The target is a bacterial protein with an ArsR-type helix-turn-helix domain, and the starting design is a 64-residue minibinder with three helices.

Target sequence: MRDSGSVRVEDLAELSEAECEMLEECKALANRTRLQILHWLKEPHANFAELEQDSAELGVCVGLIQRRAGTSASTISAHLAVLQRAGFLIATRRGQWTYYRRDEARIRHFTDRLHRVL

Starting design: DYSRRFYYYLYRLFRYLIRNPDTSRRFLRALADIARDAVEEEGDEDAEYYYRIARDALAARLAA

Predicted complex (target, then binder):
Amino acid sequence: MRDSGSVRVEDLAELSEAECEMLEECKALANRTRLQILHWLKEPHANFAELEQDSAELGVCVGLIQRRAGTSASTISAHLAVLQRAGFLIATRRGQWTYYRRDEARIRHFTDRLHRVL
Amino acid sequence: DYSRRFYYYLYRLFRYLIRNPDTSRRFLRALADIARDAVEEEGDEDAEYYYRIARDALAARLAA
Repeated sequence: MRDSGSVRVEDLAELSEAECEMLEECKALANRTRLQILHWLKEPHANFAELEQDSAELGVCVGLIQRRAGTSASTISAHLAVLQRAGFLIATRRGQWTYYRRDEARIRHFTDRLHRVL
Repeated sequence: DYSRRFYYYLYRLFRYLIRNPDTSRRFLRALADIARDAVEEEGDEDAEYYYRIARDALAARLAA
């Protein structure tokens, strides 16, 4: 990627789409609580005691995630937004409730890329 | 220990990107911000350890 006479341009250049995607993914995973949320959502029935059966296919509602994490609603909502922005979670709104589940294809895509580099 | 393995892989990815001469300075600065924020945030000892090392390496690379 060395571009002779373009050192200043590299400092000012916009990030590529791939670089932006990787930065969002790294940012989303660089937090213990967000990693715990991803882990809990891998087995929702095992990790959330009062998971509603009629909405379980949509995922876990924000209230249950908040109670499991033991932090404020605004903190959990911010974490979920970061994970969703990175593509790791799918949000589904039904009525006044928002449900989150893992996007397993996107998570696998990221881990496959990580495995090939490392 | 699920979290520990992820932190280790993230550390290896950061180190690879830091050592790659084609990685832009803007991208490296963004990685440094991510590492700094991870260190300042409450987390377990393993996360803090790996991100502190990454932060210091990124700072050294950007200073050169």

The binder's first helix lies across a largely nonpolar target surface that includes Leu29, Leu35, Leu114 and Leu118. Its second helix covers the target's Leu15 and the stretch from Glu19 to Lys27. A binder loop reaches target Arg32, and the third helix touches target Ala30. All structures and binding effects here are computed, not measured. Each mutant is compared with the baseline, the best design up to that point.

## Phe6 to methionine

Problem: Binder Phe6, in the first helix, rests against target Leu35 and Thr111. I only have budget for mutants predicted to improve binding. Does methionine in place of Phe6 qualify?

Solution: It qualifies; predicted binding goes up, and this mutant becomes the baseline. Methionine keeps Leu35 but leaves Thr111, while binder Tyr9 loses its packing with target Leu114 and Leu118. Lost contacts do not explain a gain, though a flexible chain may fit here more comfortably than a rigid ring.

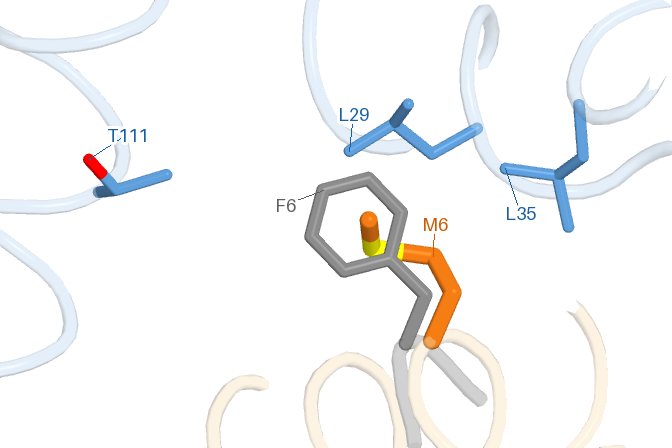
Methionine (orange) in place of Phe6 (gray), with target Leu29, Leu35 and Thr111 in blue. Only one of the repeated predictions is pictured each time, with dashes for its possible hydrogen bonds; a bond that most other predictions lack is treated as absent in the text.

## Glu42 to leucine

Problem: Binder Glu42, in a loop, touches target Asn31 and Arg32 and hydrogen-bonds to the latter's backbone. With leucine in place of Glu42, is the mutant predicted to bind more strongly or more weakly than the baseline?

Solution: More weakly, in the model. Leucine touches only Asn31. Its nonpolar side chain cannot hydrogen-bond, which probably suits this polar spot poorly.

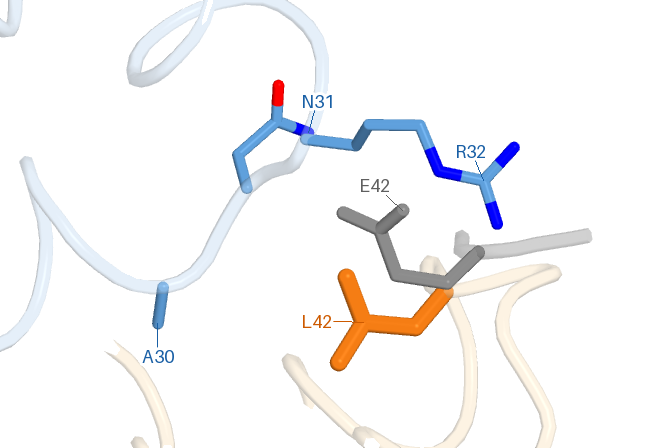
Leucine in place of Glu42, with target Ala30, Asn31 and Arg32.

## Ile34 to methionine

Problem: Binder Ile34, in the second helix, lies against target Leu23, Cys26 and Lys27. Does methionine in place of Ile34 favor predicted binding or disfavor it?

Solution: Neither, it seems, so isoleucine stays. Methionine reaches the same partners, although binder Phe27 and Leu31 lose touch with Leu23. Either nonpolar chain apparently serves.

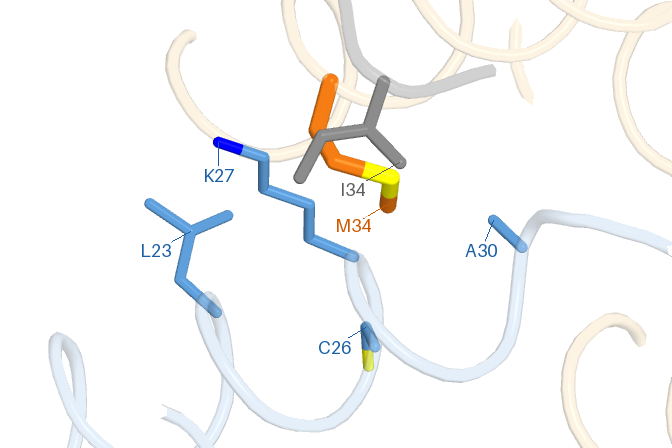
Methionine in place of Ile34, with target Leu23, Cys26, Lys27 and Ala30.

## Ser3 to proline

Problem: Binder Ser3, at the start of the first helix, only grazes target Arg32 and Leu35. Does proline in place of Ser3 fit my budget for predicted improvements?

Solution: It does; predicted binding rises sharply, and the baseline now carries Met6 and Pro3. The ring nestles against both target residues, and binder Asp46 gains a salt bridge to Arg32. Binder Glu42 loses its hydrogen bond there, and binder Leu13 leaves target Met22. Proline is well tolerated in a helix's first turn, and it likely adds rigidity as well as nonpolar contact.

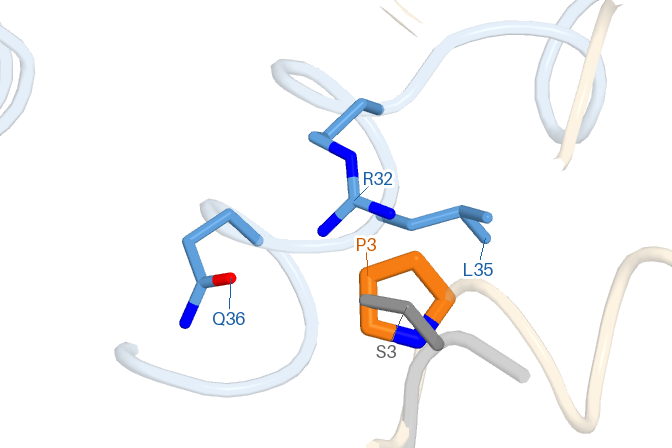
Proline in place of Ser3, with target Arg32, Leu35 and Gln36.

## Arg12 to alanine

Problem: Binder Arg12, in the first helix, leans on the target's last residue, Leu118, and hydrogen-bonds to its backbone. Does alanine in place of Arg12 make a stronger predicted binder or a weaker one?

Solution: A far weaker one, by prediction. Alanine still touches Leu118, but the hydrogen bond is gone, and binder Pro3 and Asp46 disengage from target Arg32. A long, positive side chain probably helps hold the target's chain end.

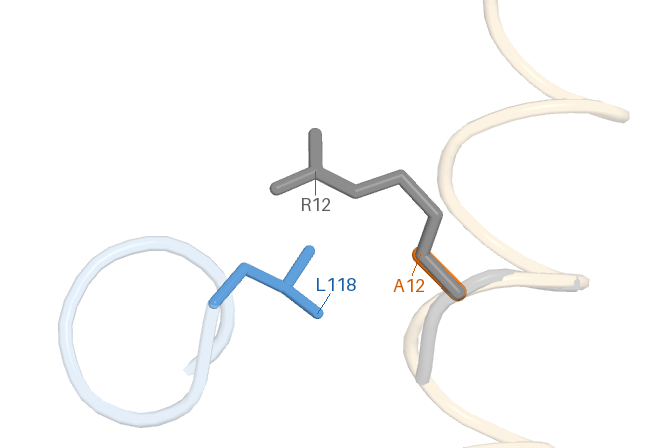
Alanine in place of Arg12, with target Leu118.

## Tyr7 to phenylalanine

Problem: Binder Tyr7, in the first helix, contacts target Ala30 and Leu35 and hydrogen-bonds to the backbone of target Arg32. Does phenylalanine in place of Tyr7 help or hinder in the model?

Solution: Neither; predicted binding is about level, and tyrosine stays. The hydrogen bond disappears, but the ring keeps its partners and adds packing with target Asn31 and Arg32. Binder Glu42 takes over Glu41's hydrogen bond to Asn31. The ring seems to matter more than the hydroxyl.

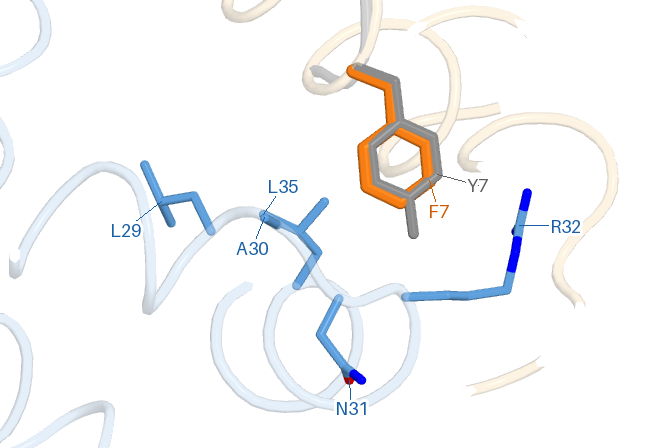
Phenylalanine in place of Tyr7, with target Leu29, Ala30, Asn31, Arg32 and Leu35.

## Arg4 to glutamate

Problem: Binder Arg4, in the first helix, has no lasting contact with the target. Does glutamate in place of Arg4 qualify as a predicted improvement?

Solution: It doesn't; predicted binding falls steeply. Glutamate makes no lasting contact either, so the contacts leave this unexplained. Reversing the charge might disturb the binder's own acidic loop.

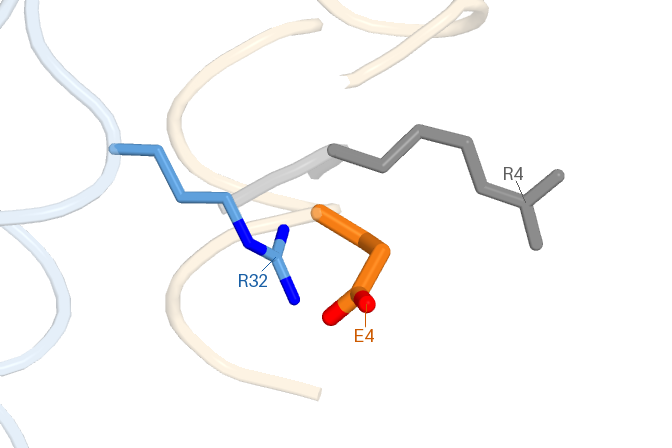
Glutamate in place of Arg4, with target Arg32.

## Tyr2 to tryptophan

Problem: Binder Tyr2, in the first helix, sits against target Leu35 and His39. Which better describes the mutant with tryptophan in place of Tyr2: a stronger predicted binder or a weaker one?

Solution: A weaker predicted binder. Tryptophan keeps both partners, but binder Pro3 leaves Leu35 and binder Asp46 loses its salt bridge. At target Asn31, packing by binder Glu42 replaces Glu41's hydrogen bond. The larger ring may nudge its neighbors out of position.

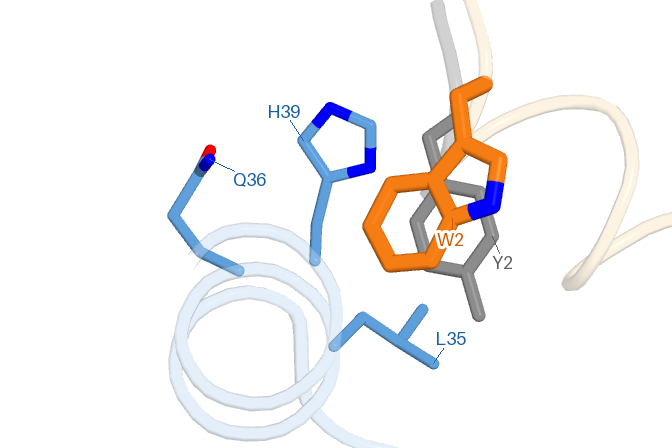
Tryptophan in place of Tyr2, with target Leu35, Gln36 and His39.

## Pro3 to glutamine

Problem: Binder Pro3 fits against target Arg32 and Leu35. Does glutamine in place of Pro3 favor or disfavor computed binding?

Solution: It strongly disfavors it, in the model. Glutamine keeps Leu35 and hydrogen-bonds to target Gln36 and the Arg32 backbone. However, binder Tyr2 leaves Leu35, and binder Tyr7 and Asp46 lose their bonds to Arg32. Since serine also fares worse, proline's compact, rigid shape seems more valuable here than polar groups.

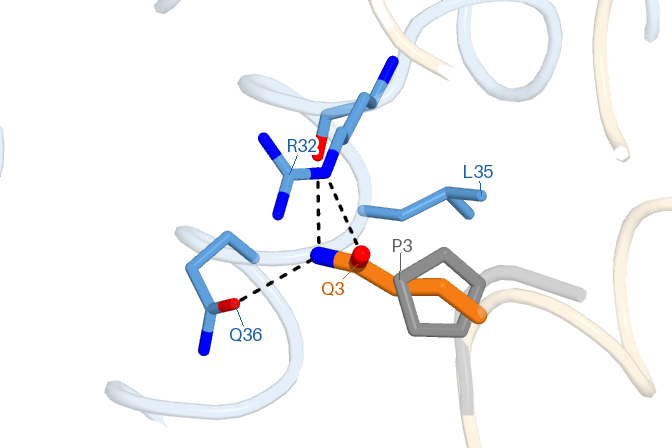
Glutamine in place of Pro3, with target Arg32, Leu35 and Gln36.

## Met6 to phenylalanine

Problem: In the current baseline, binder Met6 touches target Leu29 and Leu35. Is phenylalanine in place of Met6, restoring the starting residue, worth my budget?

Solution: It isn't; predicted binding drops a long way. The ring keeps only Leu35, which binder Tyr2 now leaves, and binder Glu41 and Asp46 lose their polar links. New contacts from binder Leu10 to target Cys26 and binder Glu42 to target Arg32 do not compensate. Methionine is preferred with either serine or proline at position 3, plausibly for its flexibility.

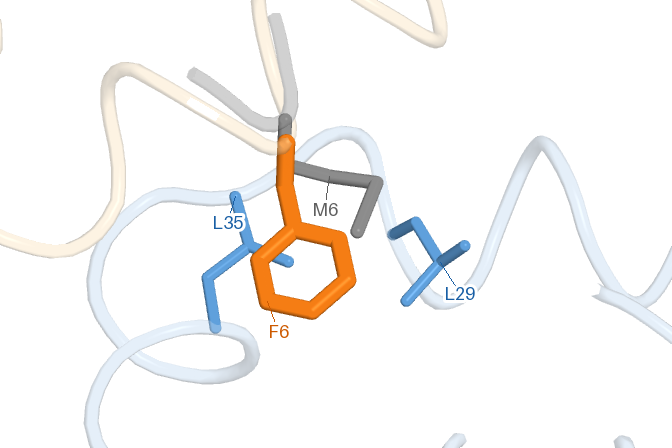
Phenylalanine in place of Met6, with target Leu29 and Leu35.

## Asp44 to asparagine

Problem: Binder Asp44, in a loop, lies against target Arg32 and forms a salt bridge with it. Is the mutant with asparagine in place of Asp44 expected to bind more strongly or more weakly?

Solution: It is expected to bind much more weakly. Asparagine still touches Arg32 but makes no salt bridge, and binder Pro3 and Asp46 also lose hold of it. The shape barely changes, which points to charge as the cause.

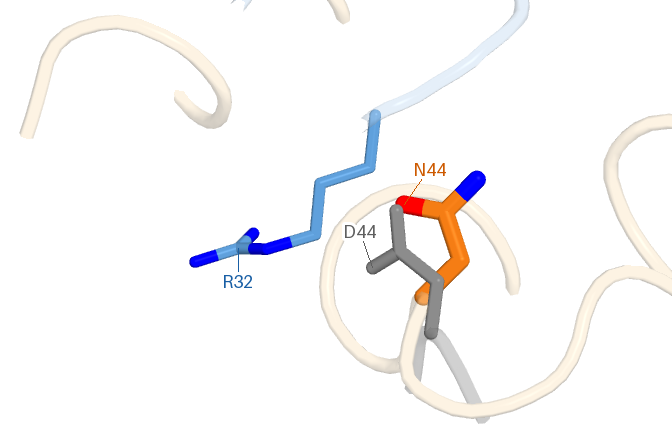
Asparagine in place of Asp44, with target Arg32.

## Tyr9 to leucine

Problem: Binder Tyr9, in the first helix, just brushes target Leu118. Does leucine in place of Tyr9 favor binding or disfavor it in the model?

Solution: It disfavors predicted binding. Leucine meets target Leu114, and binder Leu13 and Arg25 gain target Met22 and Glu10, respectively. But binder Pro3 and Asp46 release target Arg32, a loss that may outweigh the added packing.

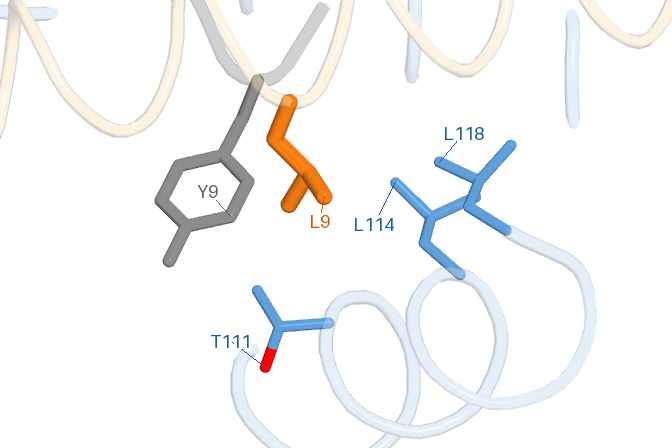
Leucine in place of Tyr9, with target Thr111, Leu114 and Leu118.

## Leu31 to valine

Problem: Binder Leu31, in the second helix, presses on target Leu23. Does valine in place of Leu31 qualify for my budget?

Solution: It doesn't; the prediction is far worse, and it gives no reliable binding arrangement from which to read contacts. Valine is shorter and less suited to helices, so it may leave a gap or unsettle the fold.

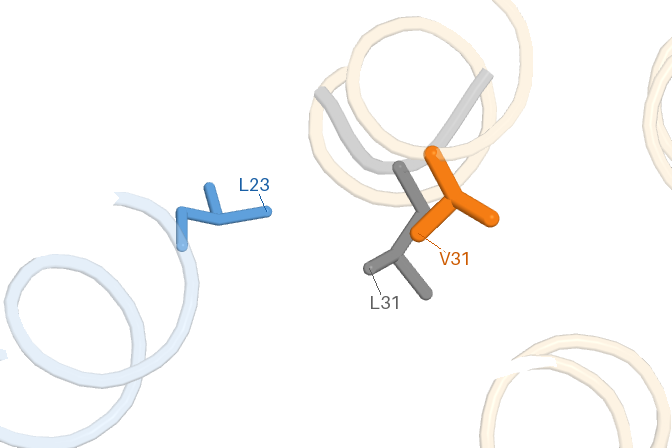
Valine in place of Leu31, with target Leu23.

## Tyr2 to glycine

Problem: Binder Tyr2 covers target Leu35 and His39. Does glycine in place of Tyr2 give a stronger or a weaker predicted binder?

Solution: A much weaker one, as computed. Glycine scarcely reaches His39 and misses Leu35, while binder Pro3 and Asp46 let go of target Arg32. Taken with tryptophan, this suggests the site wants a side chain of about tyrosine's size.

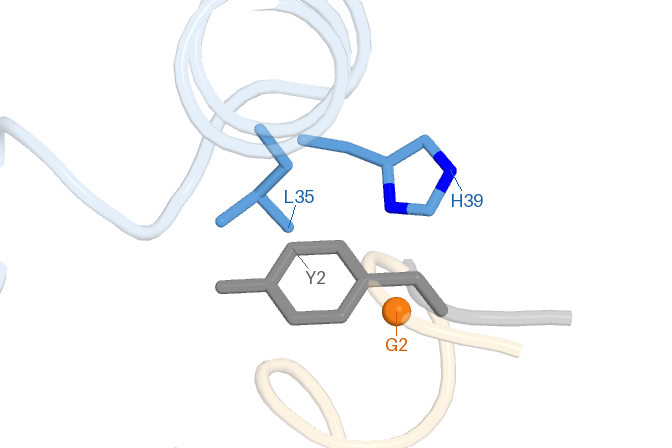
Glycine in place of Tyr2, with target Leu35 and His39.

## Leu31 to tryptophan

Problem: Binder Leu31 meets target Leu23. Does tryptophan in place of Leu31 help or hinder predicted binding?

Solution: It hinders it greatly, in the model. Tryptophan contacts target Cys26 instead, and binder Phe14 and Ile34 lose that residue. Binder Ala38 replaces Tyr51 against target Ala30. With valine also unfavorable, the space appears sized for leucine.

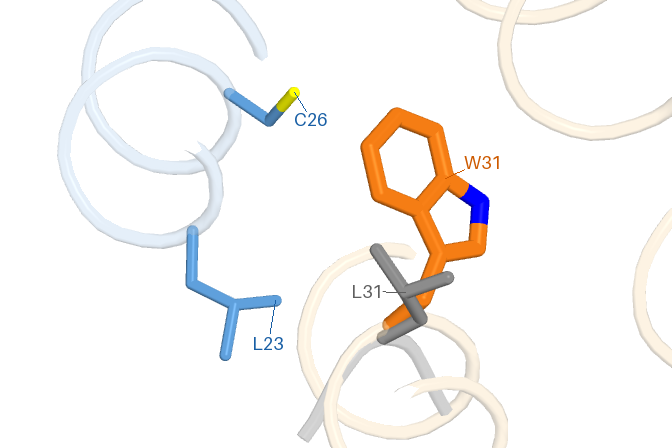
Tryptophan in place of Leu31, with target Leu23 and Cys26.

## Asp1 to asparagine

Problem: Asp1, at the binder's N-terminus, forms a salt bridge with target Arg32. Does asparagine in place of Asp1 qualify as a predicted gain?

Solution: It doesn't; predicted binding goes down sharply. Asparagine finds no stable target partner, and binder Pro3 and Asp46 again part from Arg32. As at position 44, negative charge seems to hold this arginine in place.

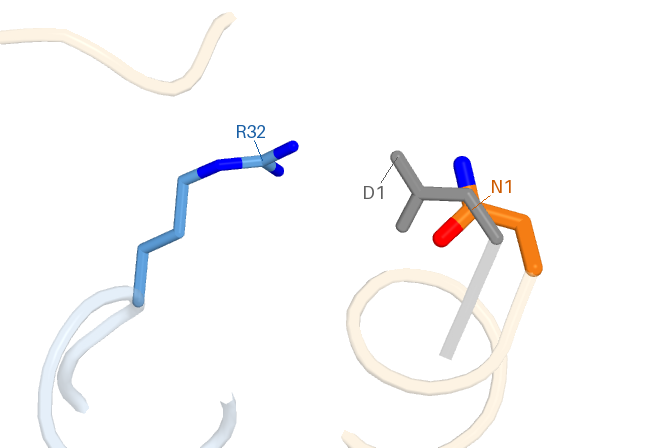
Asparagine in place of Asp1, with target Arg32.

## Leu13 to glutamine

Problem: Binder Leu13, in the first helix, rests on target Leu114. Is the mutant with glutamine in place of Leu13 a stronger or a weaker predicted binder?

Solution: A far weaker one by prediction, and its placement on the target is too uncertain to assign contacts. Burying a polar amide among nonpolar residues is probably costly.

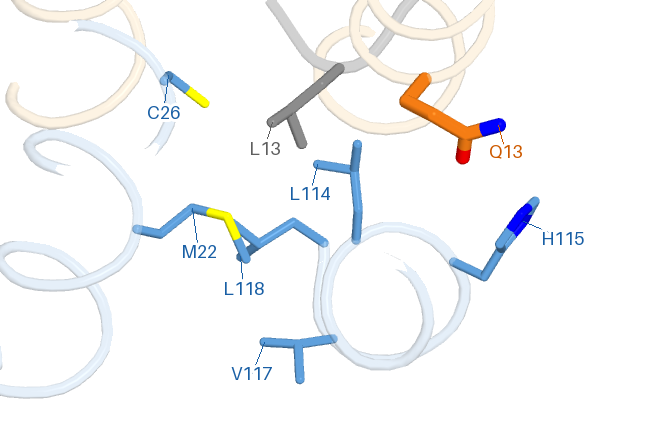
Glutamine in place of Leu13, with target Met22, Cys26, Leu114, His115, Val117 and Leu118.

## Leu10 to tryptophan

Problem: Binder Leu10, in the first helix, touches target Leu29. Does tryptophan in place of Leu10 favor or disfavor modelled binding?

Solution: It heavily disfavors it, in the model. Tryptophan keeps Leu29, adds target Ala30 and hydrogen-bonds to the backbone of target Cys26. Binder Leu31 and Ala38 also gain contacts, but binder Pro3 loses its packing with target Arg32 and binder Tyr7 its hydrogen bond. The bulky ring may push the helix out of alignment.

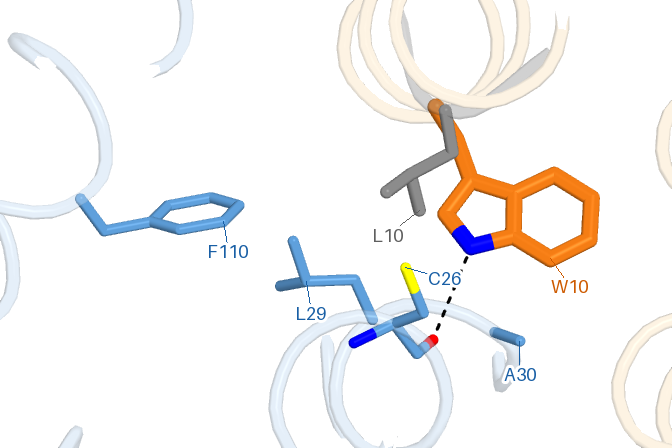
Tryptophan in place of Leu10, with target Cys26, Leu29, Ala30 and Phe110.

## What this target wants

The best design carries two edits, proline in place of Ser3 and methionine in place of Phe6. It is predicted to bind far better than the start, with a confidently modelled interface.

Final design: DYPRRMYYYLYRLFRYLIRNPDTSRRFLRALADIARDAVEEEGDEDAEYYYRIARDALAARLAA

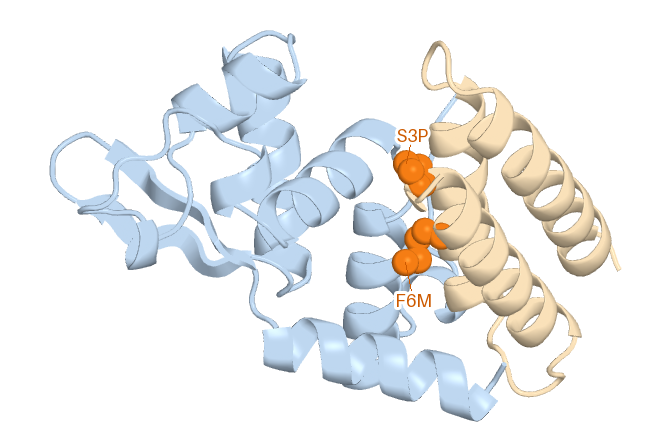
The final complex, with the target pale blue, the binder pale orange and the changed side chains as orange spheres.

The predictions favor negative charge around target Arg32, supplied by binder Asp1, Asp44 and Asp46. Around target Leu35, they favor tyrosine at binder position 2, proline at 3, flexible methionine at 6 and an aromatic ring at 7. They also favor keeping binder Arg12 at the target's C-terminus, along with Arg4, Tyr9 and Glu42, whose roles are less clear.

On the nonpolar surface, the predictions favor leucine at binder positions 10, 13 and 31, facing target Leu29, Leu114 and Leu23, and accept isoleucine or methionine at 34. Binder Phe14, Tyr16, Arg26 and Phe27 also carry the modelled interface but are untested. The predictions argue against neutralizing Asp1 or Asp44, burying a polar group at 13, and shrinking or enlarging well-fitted side chains. Extra contacts are no guarantee of a gain, especially when they come with a looser hold on target Arg32.